# A Nanobody at the Helix-and-Loop Face of a Bacterial Transporter ATPase

The target was the ATP-binding protein of an organic solvent ABC transporter from Bacteroidota, a class of protein that uses ATP to power transport across membranes. Both the structures and the verdicts on binding given here were computed, not measured at the bench.

Target sequence: MTGKTANNDVVIRVSDLYKTFDDNQVLGGVSFRLNRGETLAILGRSGQGKSVLIKCIVRLILPDAGSIDVLDQDVLRLEEKELNELRIRVGYLFQEGALYDSMTLADNLMFPLSRNKPGLSRAEKEGLVEQTLKSVDLFEDKDKMPAELSGGMRKRAGLARTLVLQPEIILYDEPTTGLDPYTARDINELIIRIQEIYNVSSIVVTHDLKCTRKVSDRVVILQNGNFIARGSYEELENHTDEMIRNYFI

The binder was a nanobody, a single antibody domain that makes contact mainly through its loops, the CDRs. Residues are numbered sequentially along each chain.

Starting design: QVQLVESGGGLVQPGGSLRLSCAASGFTSDIKMMAWFRQAPGKEREGVSWLIIRNGKATYVDSVKDRFTISRHNANNTVYLQMNMLKPEDTAIYYCAAGRIIILDGKAEDFAYWGQGTQVTVSS

Here is the predicted structure of the unmutated complex.
Amino acid sequence: MTGKTANNDVVIRVSDLYKTFDDNQVLGGVSFRLNRGETLAILGRSGQGKSVLIKCIVRLILPDAGSIDVLDQDVLRLEEKELNELRIRVGYLFQEGALYDSMTLADNLMFPLSRNKPGLSRAEKEGLVEQTLKSVDLFEDKDKMPAELSGGMRKRAGLARTLVLQPEIILYDEPTTGLDPYTARDINELIIRIQEIYNVSSIVVTHDLKCTRKVSDRVVILQNGNFIARGSYEELENHTDEMIRNYFI
Amino acid sequence: QVQLVESGGGLVQPGGSLRLSCAASGFTSDIKMMAWFRQAPGKEREGVSWLIIRNGKATYVDSVKDRFTISRHNANNTVYLQMNMLKPEDTAIYYCAAGRIIILDGKAEDFAYWGQGTQVTVSS
Repeated sequence: MTGKTANNDVVIRVSDLYKTFDDNQVLGGVSFRLNRGETLAILGRSGQGKSVLIKCIVRLILPDAGSIDVLDQDVLRLEEKELNELRIRVGYLFQEGALYDSMTLADNLMFPLSRNKPGLSRAEKEGLVEQTLKSVDLFEDKDKMPAELSGGMRKRAGLARTLVLQPEIILYDEPTTGLDPYTARDINELIIRIQEIYNVSSIVVTHDLKCTRKVSDRVVILQNGNFIARGSYEELENHTDEMIRNYFI
Repeated sequence: QVQLVESGGGLVQPGGSLRLSCAASGFTSDIKMMAWFRQAPGKEREGVSWLIIRNGKATYVDSVKDRFTISRHNANNTVYLQMNMLKPEDTAIYYCAAGRIIILDGKAEDFAYWGQGTQVTVSS
């Protein structure tokens, strides 16, 4: 046995992951791990490789080579039923959350619970909805329709809809892109609070330096399909290589 | 199916200690929380302590904080409640509960599985 494979410390392990679209190699053999309770930021310009990487993790995109272990499961070998069950435990927050305009905020959270957790009692589901809305500061707005929500409230509501299934891992795809500075700050604070309350493990794909500094425990920089640097935000901001430092100006 | 059996109750003098045990059978990955509840004569059933299985985080109602400790031993699927500095007000039937969701300070209706209870009497 070449080493300890304890699942308590590592929740995602990606090894030598390759992906090419036609002539464009987007991932050129990337490797990393996500530790339990850790927030890893994947920093990079343009964002094309970053989103592809996290889509491979939930098998929305098939890699050309490499391996992906999530919660001790080999994702590339899962049958469709097992994959759907994994995707309940791994929340994926797209750049734009979708709410059903014909449902209240509370019903928007209840809907995925009823579909994905049919064995829970009514009391259990109602408790989850209440607690989740409180965690994102939207409980007082539970009976509002999406049209009555501000842009920042819609963003928090989309996150609440992901959170209500109580995932173990959350993948954030550009969570602050396109937001004004105040709304972006509120989202960053929310990401931190969610990690503290629920002890979730997170990957944040972003080009936003303020987000990266605020939410991450570790940073990796993706450029031209490869990780060119790894470390804390401070270590990379003060890196000896000027090319690395230039990401932080 | 999940079955919970409490033990360790009894009669104790004020200031004394007891350790309650909850033996779980059929414990599956669907169980997200364990908790202890109690019901004193003429009172509603109340939560005492909650334990999140995934990370081992424990919480307590204020009246027992620093006196009671909830813990778990994975090897034998047993959850414990160590009760120290017992007071007459702690006299109650103590119940072990298991839940399928993570609920902070969860109420009785948030828990799917229950033990039969064990009596703790603190005589003055």

In its modelled pose, the starting design leaned on CDR3, with help from CDR2. Binder R100 formed a salt bridge with target E124, hydrogen-bonded to the backbone of G119 and lay against L120. Next to it, I101 rested on L120, E124 and L128. The backbones of I102 and L104 hydrogen-bonded to Q131, and that of I102 also to Q166. I103 touched G127, and E109 touched A123. From CDR2, R54 lay against E168 and hydrogen-bonded to the backbone of Y198. This was the first working design.

## 1. I101N and A112K

Round 1 changed two CDR3 residues, I101N and A112K. The double variant was predicted to show far poorer binding, and the working design stayed as it was. I101 had been in contact with L120, E124 and L128, while A112 only grazed E124. The variant could not be placed with confidence, so its new contacts are unknown. One likely reason is that polar asparagine suits the leucines less well than isoleucine, though the pair was not separated.

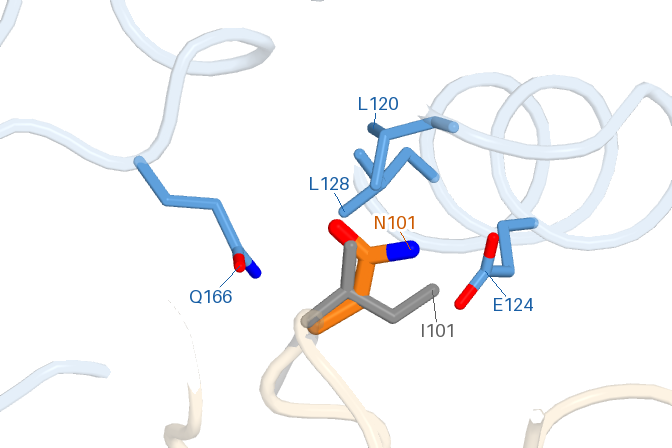
Close-up of I101N, laid onto the earlier pose, with the old side chain gray, the new one orange and target residues L120, E124, L128 and Q166 blue. Here and below, any dashes link polar atoms that lie close in one sampled model; the description keeps to bonds found in a majority of the models.

## 2. K57R and I102P

Round 2 joined K57R in CDR2 to I102P in CDR3. Carrying both, the binder was expected to attach far less firmly, and neither was kept. K57 had made only slight contact with I197, but the backbone of I102 had bonded to Q131 and Q166. Proline has no backbone N–H to offer, which may have cost part of that bonding. No reliable placement emerged to confirm it.

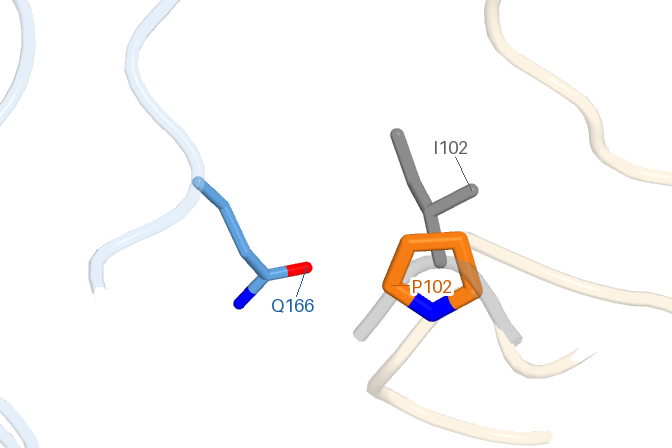
Close-up of I102P, with target residue Q166.

## 3. N55P, R100L and L104S

Round 3 combined N55P in CDR2 with R100L and L104S in CDR3. Predicted affinity after the three substitutions stood far below that of the working design, which was retained. R100 had supplied the salt bridge to E124, and uncharged leucine cannot replace it; that is a probable part of the loss. N55 had lightly touched N199, and L104 had bonded to Q131 through its backbone. Again the pose was uncertain, and the three effects cannot be told apart.

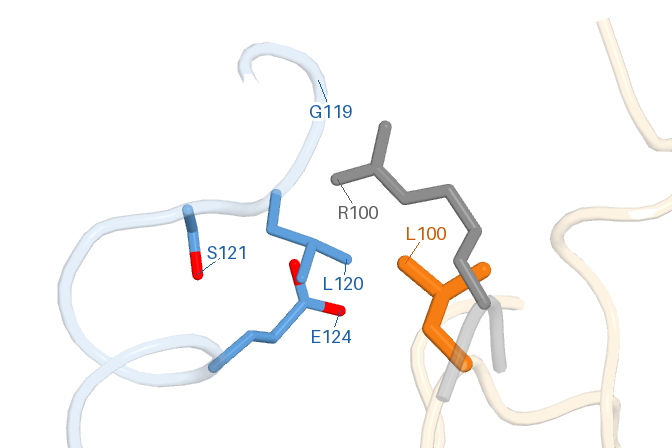
Close-up of R100L, with target residues G119, L120, S121 and E124.

## 4. A108E

Round 4 tested A108E alone in CDR3. Binding to the target was examined for this variant, and the predicted result was near parity with the working design, which was left unchanged. Neither alanine nor glutamate at 108 held a lasting contact with the target, which probably explains the small effect. Elsewhere, K57 gained a hydrogen bond to the backbone of E196 and L104 moved against I197, without a clear predicted benefit.

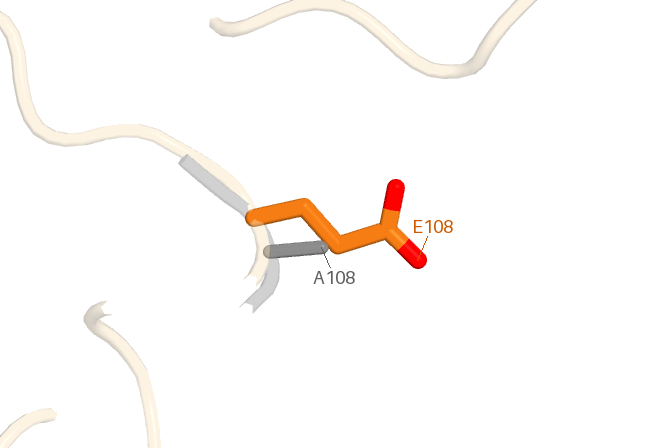
Close-up of A108E, where no target residue is near enough to be drawn.

## 5. R100K

Round 5 replaced the arginine at the centre of the site with another positively charged residue, R100K. What it produced, where the target was concerned, was weaker predicted binding, and R100 was kept. Lysine preserved the hydrogen bond to the backbone of G119 and the contact with L120, but the salt bridge with E124 was gone. That missing bridge is the likeliest reason, so a positive charge alone did not seem to be enough.

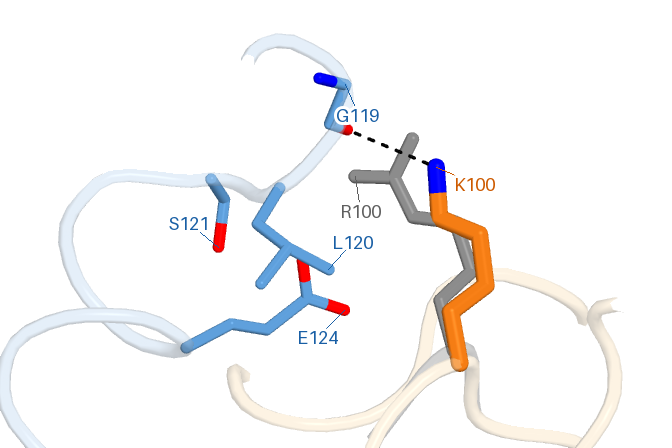
Close-up of R100K, with target residues G119, L120, S121 and E124.

## 6. I101E

Round 6 returned to position 101 with a single substitution, I101E. Introduced into this binder, it was a severe setback for predicted binding, and I101 remained. The isoleucine had sat against L120, L128 and E124. Glutamate would bring a negative charge close to E124, also negative, and would suit the leucines poorly; either could account for the loss. The variant's own pose was not dependable.

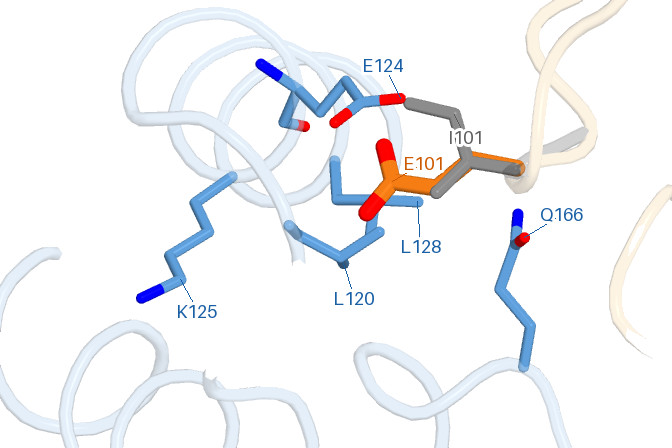
Close-up of I101E, laid onto the earlier pose, with target residues L120, E124, K125, L128 and Q166.

## 7. N55S, I103V and G106L

Round 7 brought together N55S in CDR2 and I103V and G106L in CDR3. The triple variant was predicted to show better binding, and all three substitutions entered the working design. S55 now sat against N199, which N55 had only brushed. V103 touched G127 and Q131 lightly, and residue 106 stayed clear of the target before and after. R54 gained contacts with P167 and N199, while I102 lost its bond to Q131. The added CDR2 contacts may have helped, but no single substitution can be credited.

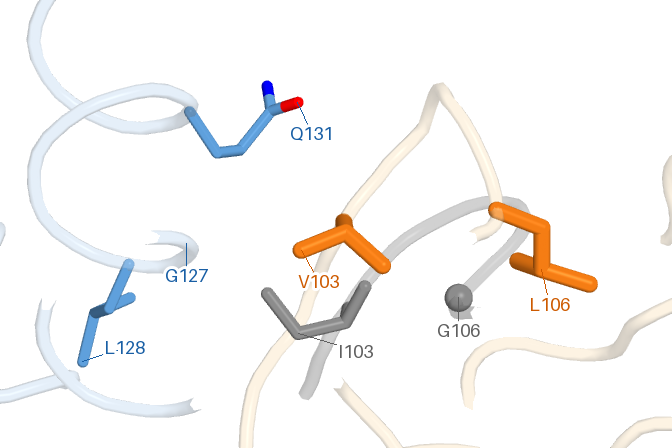
Close-up of I103V and G106L, with target residues G127, L128 and Q131.

## 8. D110L

Round 8 made one CDR3 substitution, D110L. Carrying it, the binder was expected to attach more firmly, and L110 joined the working design. D110 had lain loosely near A123, E124 and G127; L110 rested on G127. Removing a negative charge from beside E124 plausibly relieved repulsion. I102 also regained its backbone bond to Q131, and L104 reached I197 and Y198, although R54 gave up its contacts with N199.

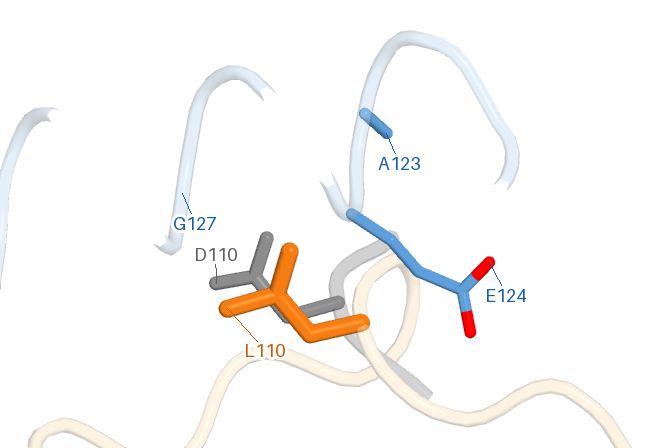
Close-up of D110L, with target residues A123, E124 and G127.

## 9. M33A and G99A

Round 9 paired M33A in CDR1 with G99A, at the start of CDR3. Predicted affinity after the pair stood above that of the working design, and both were carried forward. Neither position held a lasting contact with the target, before or after. E109 gained a contact with A123, while I101 lost its contact with E124. These shifts do not clearly explain the gain, and the pair was not separated.

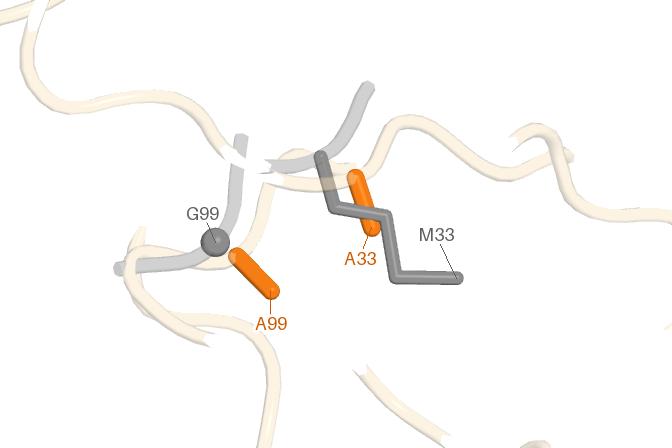
Close-up of M33A and G99A, where no target residue is near enough to be drawn.

## 10. R100W and I101N

Round 10 altered two neighbours, R100W and I101N. Binding to the target was examined for the pair, and the predicted result was a large loss relative to the working design, which stood. W100 kept the contact with L120 but lost both the hydrogen bond to G119 and the salt bridge with E124. N101 bonded to K117 and still touched L128, but no longer L120. Tryptophan's lack of charge probably contributed, though the two effects remain entangled.

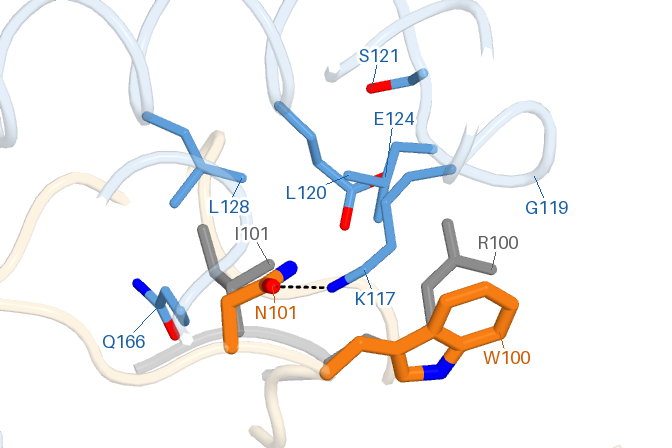
Close-up of I101N and R100W, with target residues K117, G119, L120, S121, E124, L128 and Q166.

## 11. I101P, I102Y and V103F

Round 11 rewrote three consecutive residues: I101P, I102Y and V103F. What they produced, where the target was concerned, was far weaker predicted binding, and none was adopted. Yet P101 kept L120 and L128, Y102 kept its backbone bonds and added Y198, and F103 reached E124, G127 and L128. L104 lost Y198 and E109 lost A123, but those losses seem too small to explain the size of the drop.

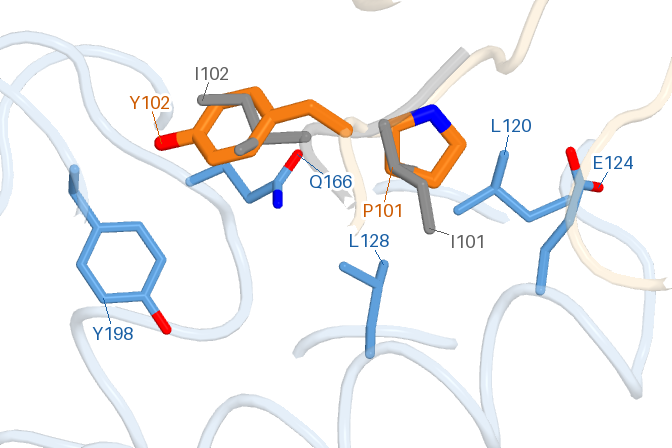
Close-up of I102Y and I101P, with target residues L120, E124, L128, Q166 and Y198.

## 12. I102G, V103T and L104Y

Round 12 changed I102G, V103T and L104Y together. Introduced into this binder, the trio was a major setback for predicted binding, and the working design held. G102 kept its backbone bonds to Q131 and Q166 but lost the side-chain contact with Q166. T103 bonded to Q131, and Y104 stayed on I197 but left Y198. R54 also lost E168, and D105 came near E130, where two negative charges would repel. That may have added to the loss, but the shares cannot be divided.

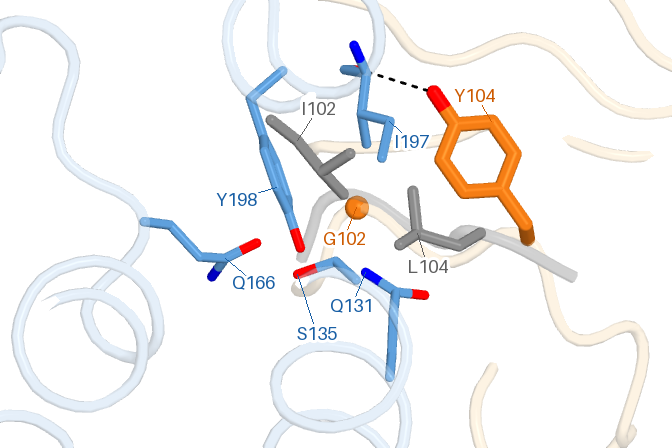
Close-up of L104Y and I102G, with target residues Q131, S135, Q166, I197 and Y198.

## 13. S55N

Round 13 restored the original CDR2 residue with S55N. The variant was predicted to show essentially unchanged binding, and S55 was kept. Both side chains are small and polar, and both rested on N199, which fits the result. L104 lost its contact with Y198, with no clear predicted penalty.

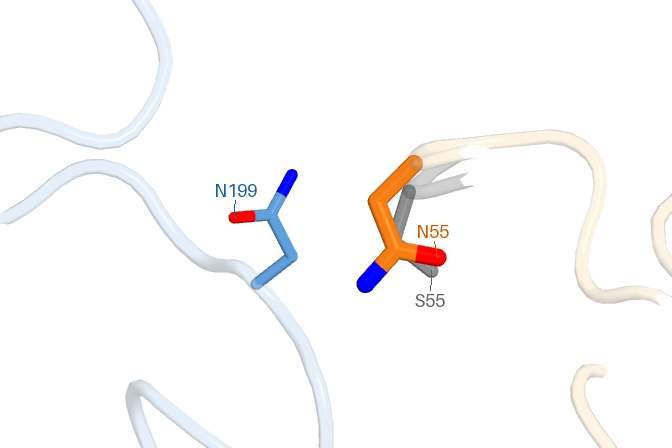
Close-up of S55N, with target residue N199.

## 14. L104M

Round 14 exchanged one hydrophobic side chain for another, L104M. Carrying it, the binder was expected to attach with about equal firmness, and L104 stayed. Methionine kept every contact listed for leucine: the backbone bond to Q131 and the packing against Q131, I197 and Y198. Similar size and polarity probably made the two interchangeable.

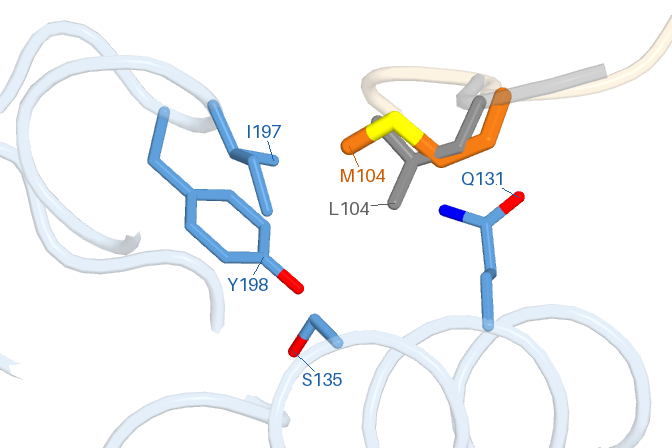
Close-up of L104M, with target residues Q131, S135, I197 and Y198.

## The final design

The best design overall was the one reached in round 9, carrying M33A, N55S, G99A, I103V, G106L and D110L. It was predicted to bind far better than the starting design, with a confidently modelled interface.

Final design: QVQLVESGGGLVQPGGSLRLSCAASGFTSDIKAMAWFRQAPGKEREGVSWLIIRSGKATYVDSVKDRFTISRHNANNTVYLQMNMLKPEDTAIYYCAAARIIVLDLKAELFAYWGQGTQVTVSS

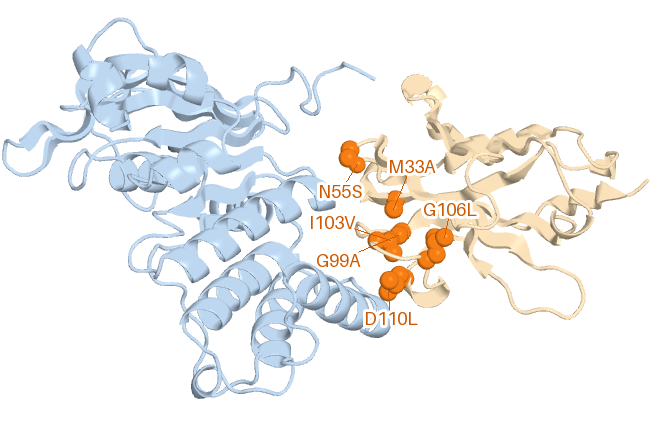
The whole final complex, with the target pale blue, the binder pale orange and the side chains that differ from the start shown as orange spheres.

## What this target wants from a binder

The predictions favor a CDR3 that carries most of the interface. Position 100 calls for arginine, which pairs with E124 and bonds to the backbone of G119; lysine alone was predicted to weaken binding, and leucine and tryptophan appeared only in losing combinations. Position 101 favors a hydrophobic side chain against L120 and L128. Glutamate there was harmful by itself, and asparagine and proline fared badly in company.

Isoleucine remains the safest choice at 102, whose backbone bonds to Q131 and Q166, although its replacements were never tested alone. Position 104 accepts leucine or methionine beside I197 and Y198; serine and tyrosine were seen only in losing groups. At 110, leucine is preferred to aspartate, and extra negative charge near E124 is best avoided.

In CDR2, R54 offers useful contacts around Q166, P167, E168 and Y198, though it was never varied. Position 55 accepts serine or asparagine near N199. The gains that came with substitutions at 33, 99, 103 and 106 are real only as predictions for their combinations, and their separate shares remain open.